Client: My target is a BadM/Rrf2 family transcriptional regulator from Mycolicibacterium, and my binder is a 76-residue minibinder.

Target: MTLSYGNGHAERSAALFNNRHLVAVVGAIAQIRNNDEFTTRRIAVATSLPDSLVRPVIQRLFTAGILEEVHRSPGPRGATYFRTAEKTGWAELKALCRTVSKGDV

Starting design: MSKYLIALIRFLKKQAKYLRRNGADSAEVDEIMRLINAAERRVKAAGSDDAPIYRALYRYLQRLLQRIMRLAARLS

In silico complex, binder last:
Amino acid sequence: MTLSYGNGHAERSAALFNNRHLVAVVGAIAQIRNNDEFTTRRIAVATSLPDSLVRPVIQRLFTAGILEEVHRSPGPRGATYFRTAEKTGWAELKALCRTVSKGDV
Amino acid sequence: MSKYLIALIRFLKKQAKYLRRNGADSAEVDEIMRLINAAERRVKAAGSDDAPIYRALYRYLQRLLQRIMRLAARLS
């Protein structure tokens, strides 16, 4: 894995969002085409982060209205599927995180 | 620096409008919007080489973002 984590953008993510991984998670969500739904697992794989570090970020984005729940698989281990919501600032958050990731700050 | 601050301001405005639509305290949201707009005016008035002003505005906007995120958490 050649992706860089824990460098300058993790510190900037922590400073801005009080979470080291939020910027990386937003970046992974941004690569999903056509506003397709996704699970925490898909983002964890894409970011090379444990589910336990991704889940709180997903929950925060859901609480902020950036993500909406689409459905949940049945059963006690059923996954929750999310997608980006309209009119809550997803495009603006994506743009902000892009500038943070490129070190434009 | 100004590109980053403008992006942050745009996000803050969208989040504040979301909070208003979802029942956050209107006086608190109005104050936050006023503060965002004042910061925006200062970002736009600052020269491209005014690094101390940009750093101050960045930290100020960071505090507004944390305030917005806390307010959003209270709605859930």
């Amino acid at each position: 894995m050649t992706l860089s984590y824990g460098n300058g953008h993790a510190e900037r993510s922590a400073a801005l969002f009080n979470n080291r991984h939020l910027v990386a998670v937003v970046g992974a969500i941004a690569q999903i085409r056509n506003n397709d739904e996704f699970t925490t697992r898909r983002i964890a794989v894409a970011t090379s982060l444990p589910d336990s570090l991704v889940r709180p970020v997903i929950q925060r984005l859901f609480t902020a209205g950036i993500l909406e729940e689409v459905h949940r698989s049945p059963g006690p281990r059923g996954a929750t599927y999310f997608r980006t919501a309209e009119k809550t600032g997803w495009a603006e958050l994506k743009a902000l995180c892009r500038t943070v990731s490129k070190g434009d700050v | 620096m100004s590109k980053y601050l403008i992006a942050l301001i745009r996000f803050l405005k969208k989040q504040a409008k979301y909070l208003r639509r979802n029942g956050a305290d209107s006086a608190e949201v109005d104050e936050i919007m006023r503060l965002i707009n004042a910061a925006e005016r200062r970002v736009k008035a600052a020269g491209s080489d005014d690094a101390p002003i940009y750093r101050a505005l960045y930290r100020y906007l960071q505090r507004l973002l944390q305030r917005i995120m806390r307010l959003a958490a209270r709605l859930s």

How does it sit?

Consultant: Binder helix 1 lies along target E92, L93 and L96 and reaches the loops around G65 and T88. Helix 3 meets target A15, L16, F17 and R60. All structures and binding effects here are model predictions, so experiments might disagree.

Client: The first trial combines L8F and Q62E. L8 touches target L16 and L96; Q62 touches L16 and hydrogen-bonds to the target's A15 backbone. True or false: these replacements cost binding.

Consultant: True, predicted binding falls sharply. F8 keeps leucine's neighbours, but E62 loses the hydrogen bond, plausibly because glutamate lacks an amide donor. Either change could be responsible. The starting design remains the parent sequence, which only an improvement displaces.

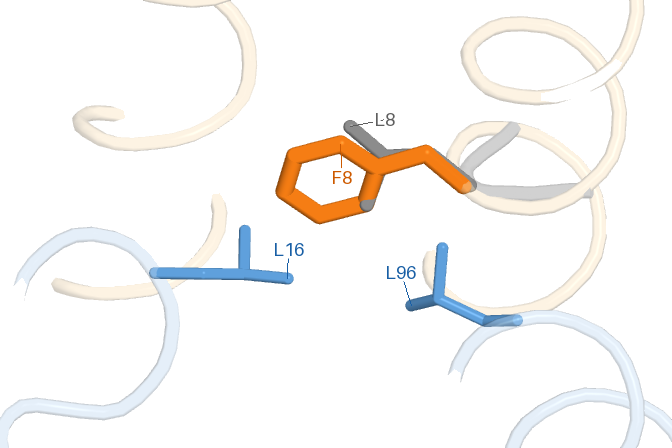
L8F beside target L16 and L96, with the old side chain gray, the new one orange and target residues blue. Dashes in these pictures mark polar contacts in a single prediction; some don't hold up in repeat predictions, and the text doesn't count them.

Client: F11 rests against target I66, G89, E92 and L93. True or false: F11M strengthens binding.

Consultant: False; predicted binding gets much weaker, and no reliable placement emerges. Flexible methionine probably substitutes poorly for a broad, rigid ring.

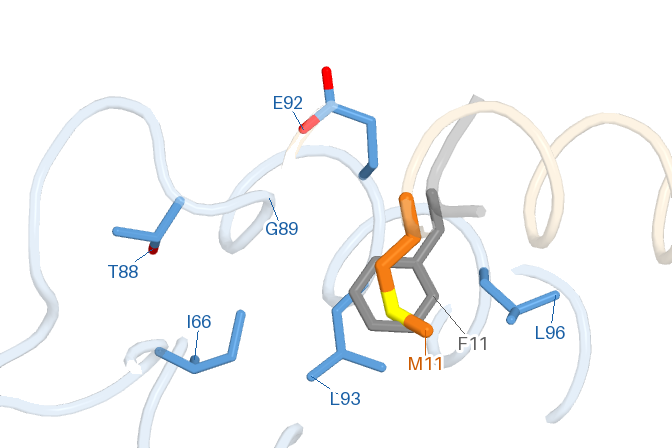
F11M with target I66, G89, E92 and L93.

Client: Take F11L, Q66E and M69A together. Besides the ring's contacts, Q66 hydrogen-bonds to the target's L16 backbone and M69 touches target R60. Do they strengthen or weaken the complex?

Consultant: They weaken it in the prediction. L11 misses target I66, E66 and A69 make no lasting contact, and binder L65 leaves target L16 and F17. Both helices lose grip, so the blame cannot be assigned.

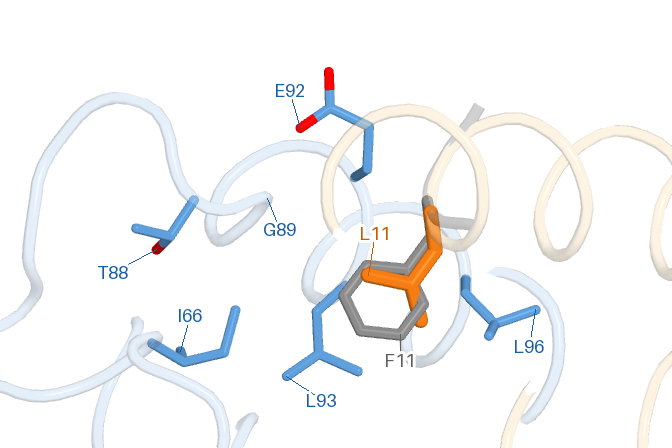
F11L with target I66, G89, E92 and L93.

Client: R10 lies against target E92, as does F11. Does the R10K, F11V variant retain less affinity than the parent sequence?

Consultant: Yes, far less is predicted. K10 still meets E92, and V11 touches target E92, L93 and L96, but binder L8 and L65 lose target L16. Valine may be too small, though it is not tested alone.

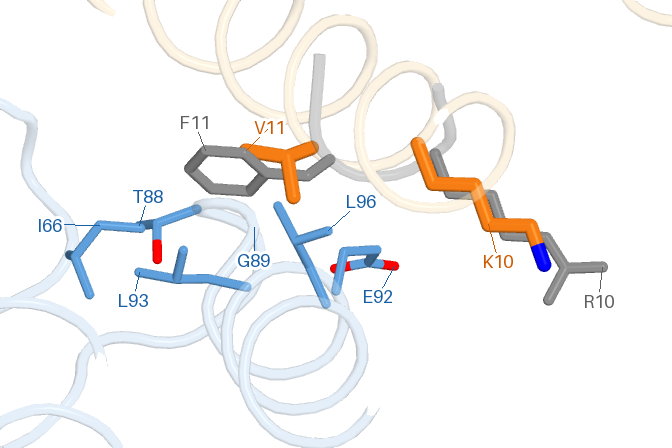
F11V and R10K near target E92, L93 and L96.

Client: True or false: F11Y, at that same site between target I66 and L93, costs binding.

Consultant: False; it gains predicted binding and becomes the parent sequence. Y11 contacts target E92, L93 and L96, giving up I66 and G89. The ring may settle better along the target helix, but no hydrogen bond appears to explain the hydroxyl's benefit.

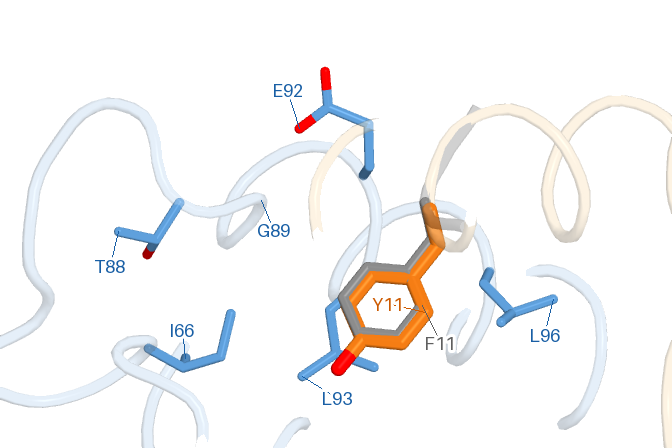
F11Y with target I66, E92, L93 and L96.

Client: M69 now touches target F17. True or false: M69Y strengthens binding.

Consultant: False; modelled binding gets weaker. Y69 reaches both F17 and target R60, so the contacts leave the decline unexplained.

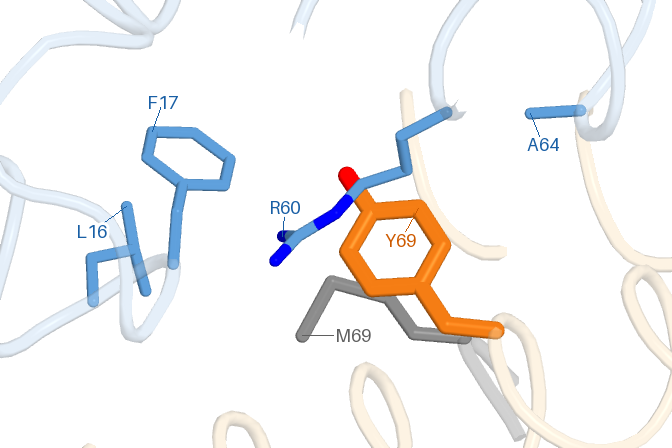
M69Y beside target F17 and R60.

Client: Y11 covers target E92, L93 and L96. Does Y11Q strengthen or weaken the complex?

Consultant: It is predicted to weaken it greatly, leaving the binder's position uncertain. Glutamine offers polarity without the ring, which those leucines probably need as a partner.

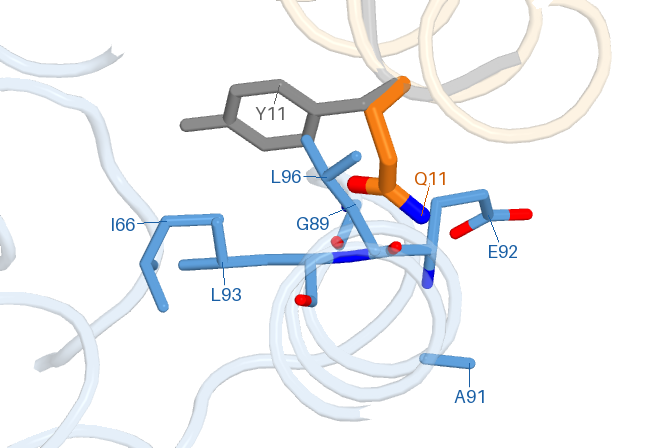
Y11Q overlaid on the parent sequence's pose, near target E92, L93 and L96.

Client: Y18 lies over target A64, G65 and T88, and R21 hydrogen-bonds to the target's K87 backbone. Does the Y18F, R21Y variant retain less affinity?

Consultant: Yes, it is expected to retain less. F18 keeps the same neighbours, while Y21 has no stable partner. Losing arginine's hydrogen bond is a plausible cause, although the replacements are not separated.

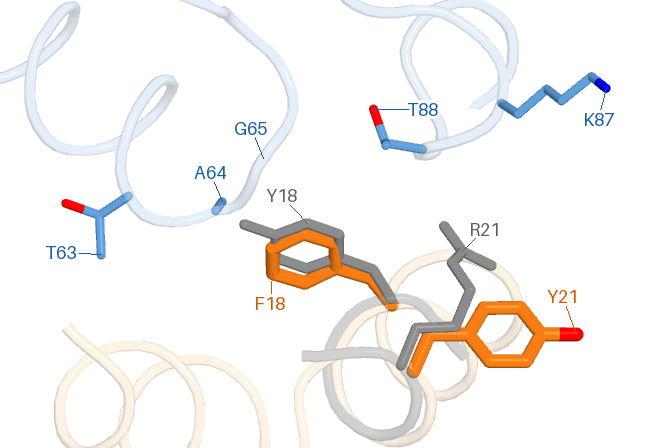
Y18F and R21Y near target A64, G65, K87 and T88.

Client: L8 sits between target L16 and L96. True or false: L8Q costs binding.

Consultant: True, much of the predicted binding is lost, along with any dependable docking. Burying a polar amide between leucines likely sacrifices its bonds to water for little return.

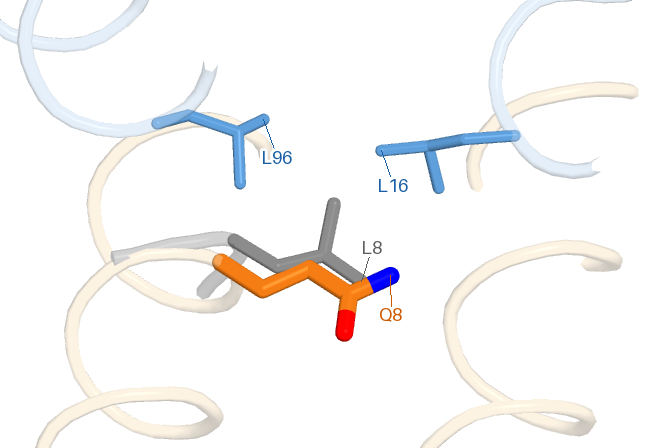
L8Q overlaid on the parent sequence's pose, with target L16 and L96.

Client: Q15 hydrogen-bonds to the backbone of target A64 and T88. True or false: Q15M strengthens binding.

Consultant: False; computed binding gets far weaker, with no trustworthy arrangement. Methionine is similar in size but cannot make those bonds, suggesting that the amide anchors the binder between the target's loops.

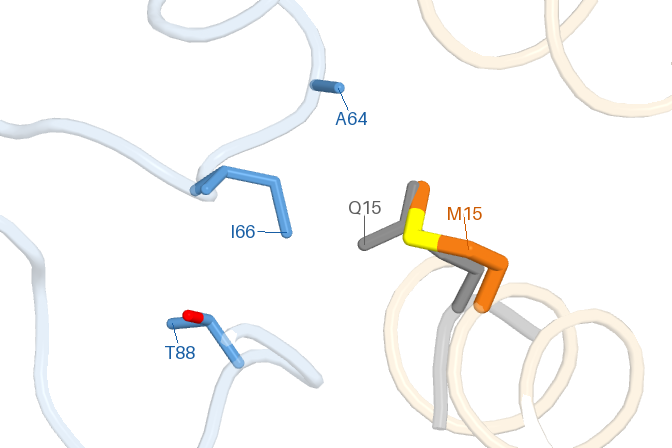
Q15M with target A64, I66 and T88.

Client: Consider L8I, Q15F and Q62E, where the old residues meet the target's leucines, its A64 and T88 backbone, and its A15 backbone, respectively. Do they strengthen or weaken the complex?

Consultant: They weaken it severely in the model, which cannot place the binder with confidence. Removing the amide at 15 might suffice, given Q15M, but the others may contribute.

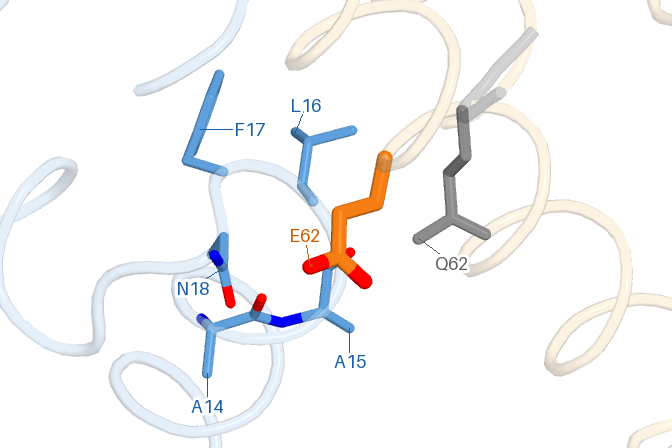
Q62E near target A15, L16 and F17.

Client: Y4 touches target L96, T99, V100 and V105. K14 touches target G89 and forms a salt bridge with E92, while M33 on helix 2 has no regular target contact. Does the Y4L, K14A, M33E variant retain less affinity?

Consultant: No, it is predicted to hold more, and all three enter the parent sequence. L4 keeps only T99, A14 touches E92 without a salt bridge, and E33 stays off the interface. Binder Y58 gains target L16. These mostly reduced contacts do not explain the gain, but the salt bridge appears dispensable.

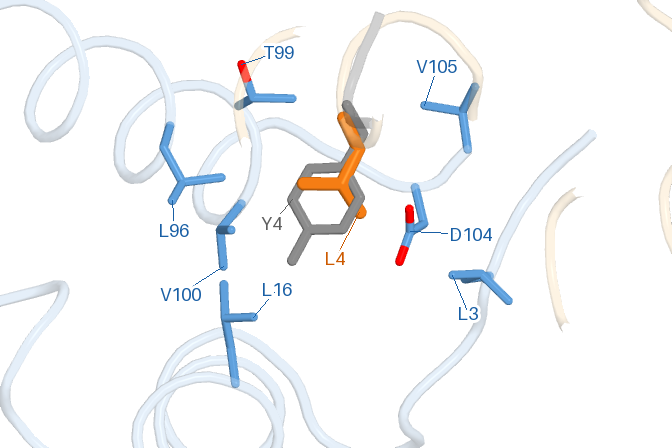
Y4L with target L96, T99, V100 and V105.

Client: A14 touches target E92, and Q62 bonds to the target's A15 backbone. True or false: A14P with Q62K costs binding.

Consultant: False; predicted binding rises, and both carry forward. P14 nestles against target T88, G89 and E92. K62 keeps the hydrogen bond and adds target L16, although binder Q66 loses its bond there. Proline usually strains a helix, but its compact ring may suit this spot; lysine could equally deserve the credit.

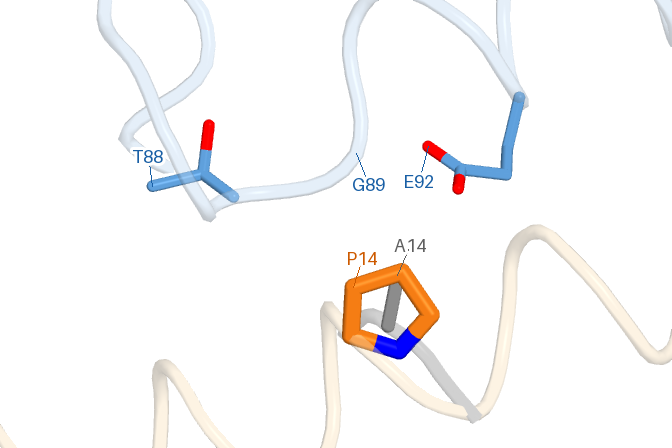
A14P with target T88, G89 and E92.

Client: L8 meets target L16 and L96, I9 has no consistent partner, and M69 now touches target R60. True or false: L8T, I9T and M69Y together strengthen binding.

Consultant: False; predicted binding gets much weaker, and the binder docks differently. T8 hydrogen-bonds to the target's L16 backbone, T9 stays unengaged, and Y69 moves to target L3, T99 and G103. Losing the hydrophobic leucine may unseat the binder, though that change is not isolated.

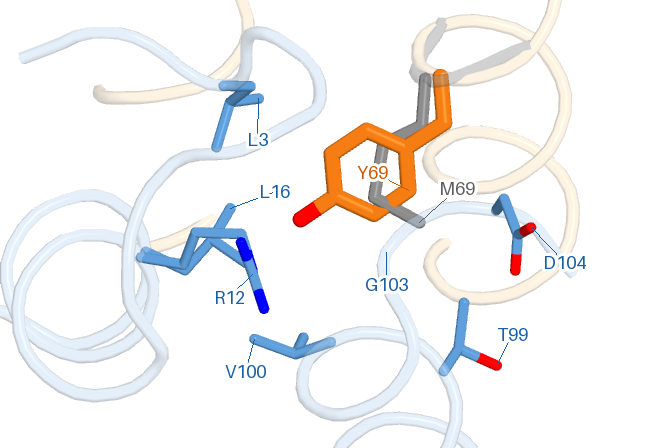
M69Y near target L3, T99 and G103, with the old binder overlaid on the new pose.

Client: Y11 contacts target G89, E92, L93 and L96, P14 contacts target T88, G89 and E92, and loop residue G47 has no steady partner. Do Y11F, P14A and G47K strengthen or weaken the complex?

Consultant: Together they weaken the modelled complex. F11 loses G89, A14 keeps only E92, and K47 gains nothing. Binder Y18 also loses a hydrogen bond to the target's T63 backbone. Undoing earlier replacements at 11 and 14 may loosen the fit against the loops.

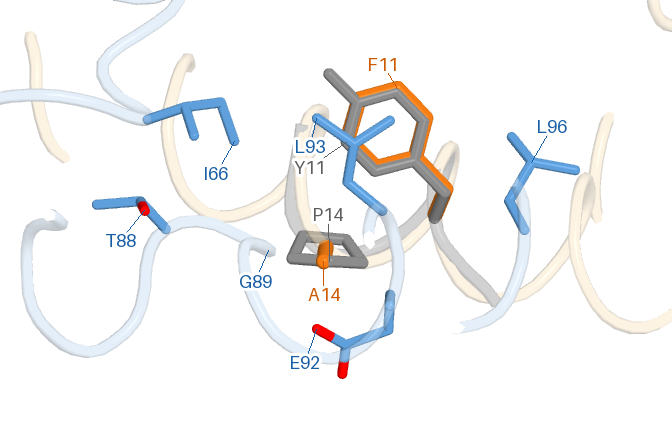
Y11F and P14A with target T88, G89, E92, L93 and L96.

Client: Y18 makes that T63 bond and covers target A64, G65 and T88, while M69 touches target R60. Does the Y18W, M69Y variant retain less affinity?

Consultant: No, predicted affinity is about the same, so the parent sequence stays. W18 covers the same residues without the hydrogen bond, and Y69 adds target A64. There seems to be room for larger rings, though opposing effects could cancel.

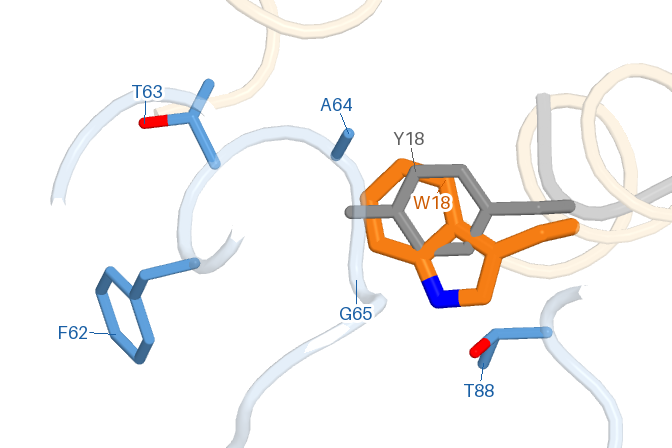
Y18W with target T63, A64, G65 and T88.

Client: Y11 lies along the target's E92 to L96 stretch and Y18 over its G65 loop. True or false: Y11F with Y18W costs binding.

Consultant: True, the predicted loss is large, and no convincing placement remains. Both hydroxyls are gone. Since W18 is tolerated alongside Y69, suspicion falls on F11 or on the combination.

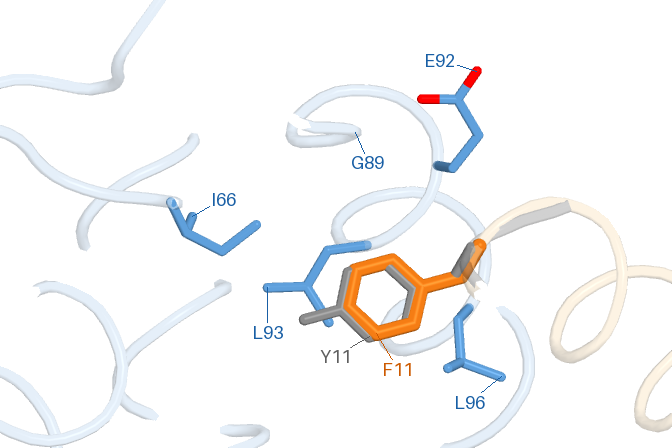
Y11F with target G89, E92, L93 and L96.

Client: Which design comes out best overall?

Consultant: The one carrying Y4L, F11Y, K14P, M33E and Q62K. It is predicted to bind far better than the start, with a confidently modelled interface.

Final design: MSKLLIALIRYLKPQAKYLRRNGADSAEVDEIERLINAAERRVKAAGSDDAPIYRALYRYLKRLLQRIMRLAARLS

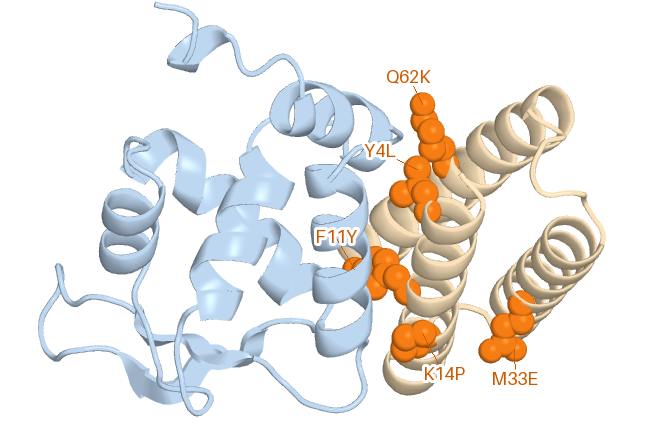
The final complex, with the target pale blue, the binder pale orange and side chains differing from the start as orange spheres.

Client: What does this target want from a binder?

Consultant: The predictions favor an interface carried by helix 1: leucine at 8 between target L16 and L96, tyrosine at 11 against target E92, L93 and L96, and glutamine at 15 bonding to the target's A64 and T88 backbone. Single replacements support these most directly.

Evidence from combinations favors compact proline at 14, an aromatic ring at 18, arginine at 21 for the target's K87 backbone, and lysine at 62 for its A15 backbone. Leucine suffices at 4. On helix 3, binder Y58 and L65 cover target L16, and methionine is preferred at 69.

The predictions argue against polar residues at 8, nonaromatic ones at 11, and removing the amide at 15. Glutamate at 62 is also suspect, though never tested alone. Extra contacts by themselves do not guarantee better predicted binding.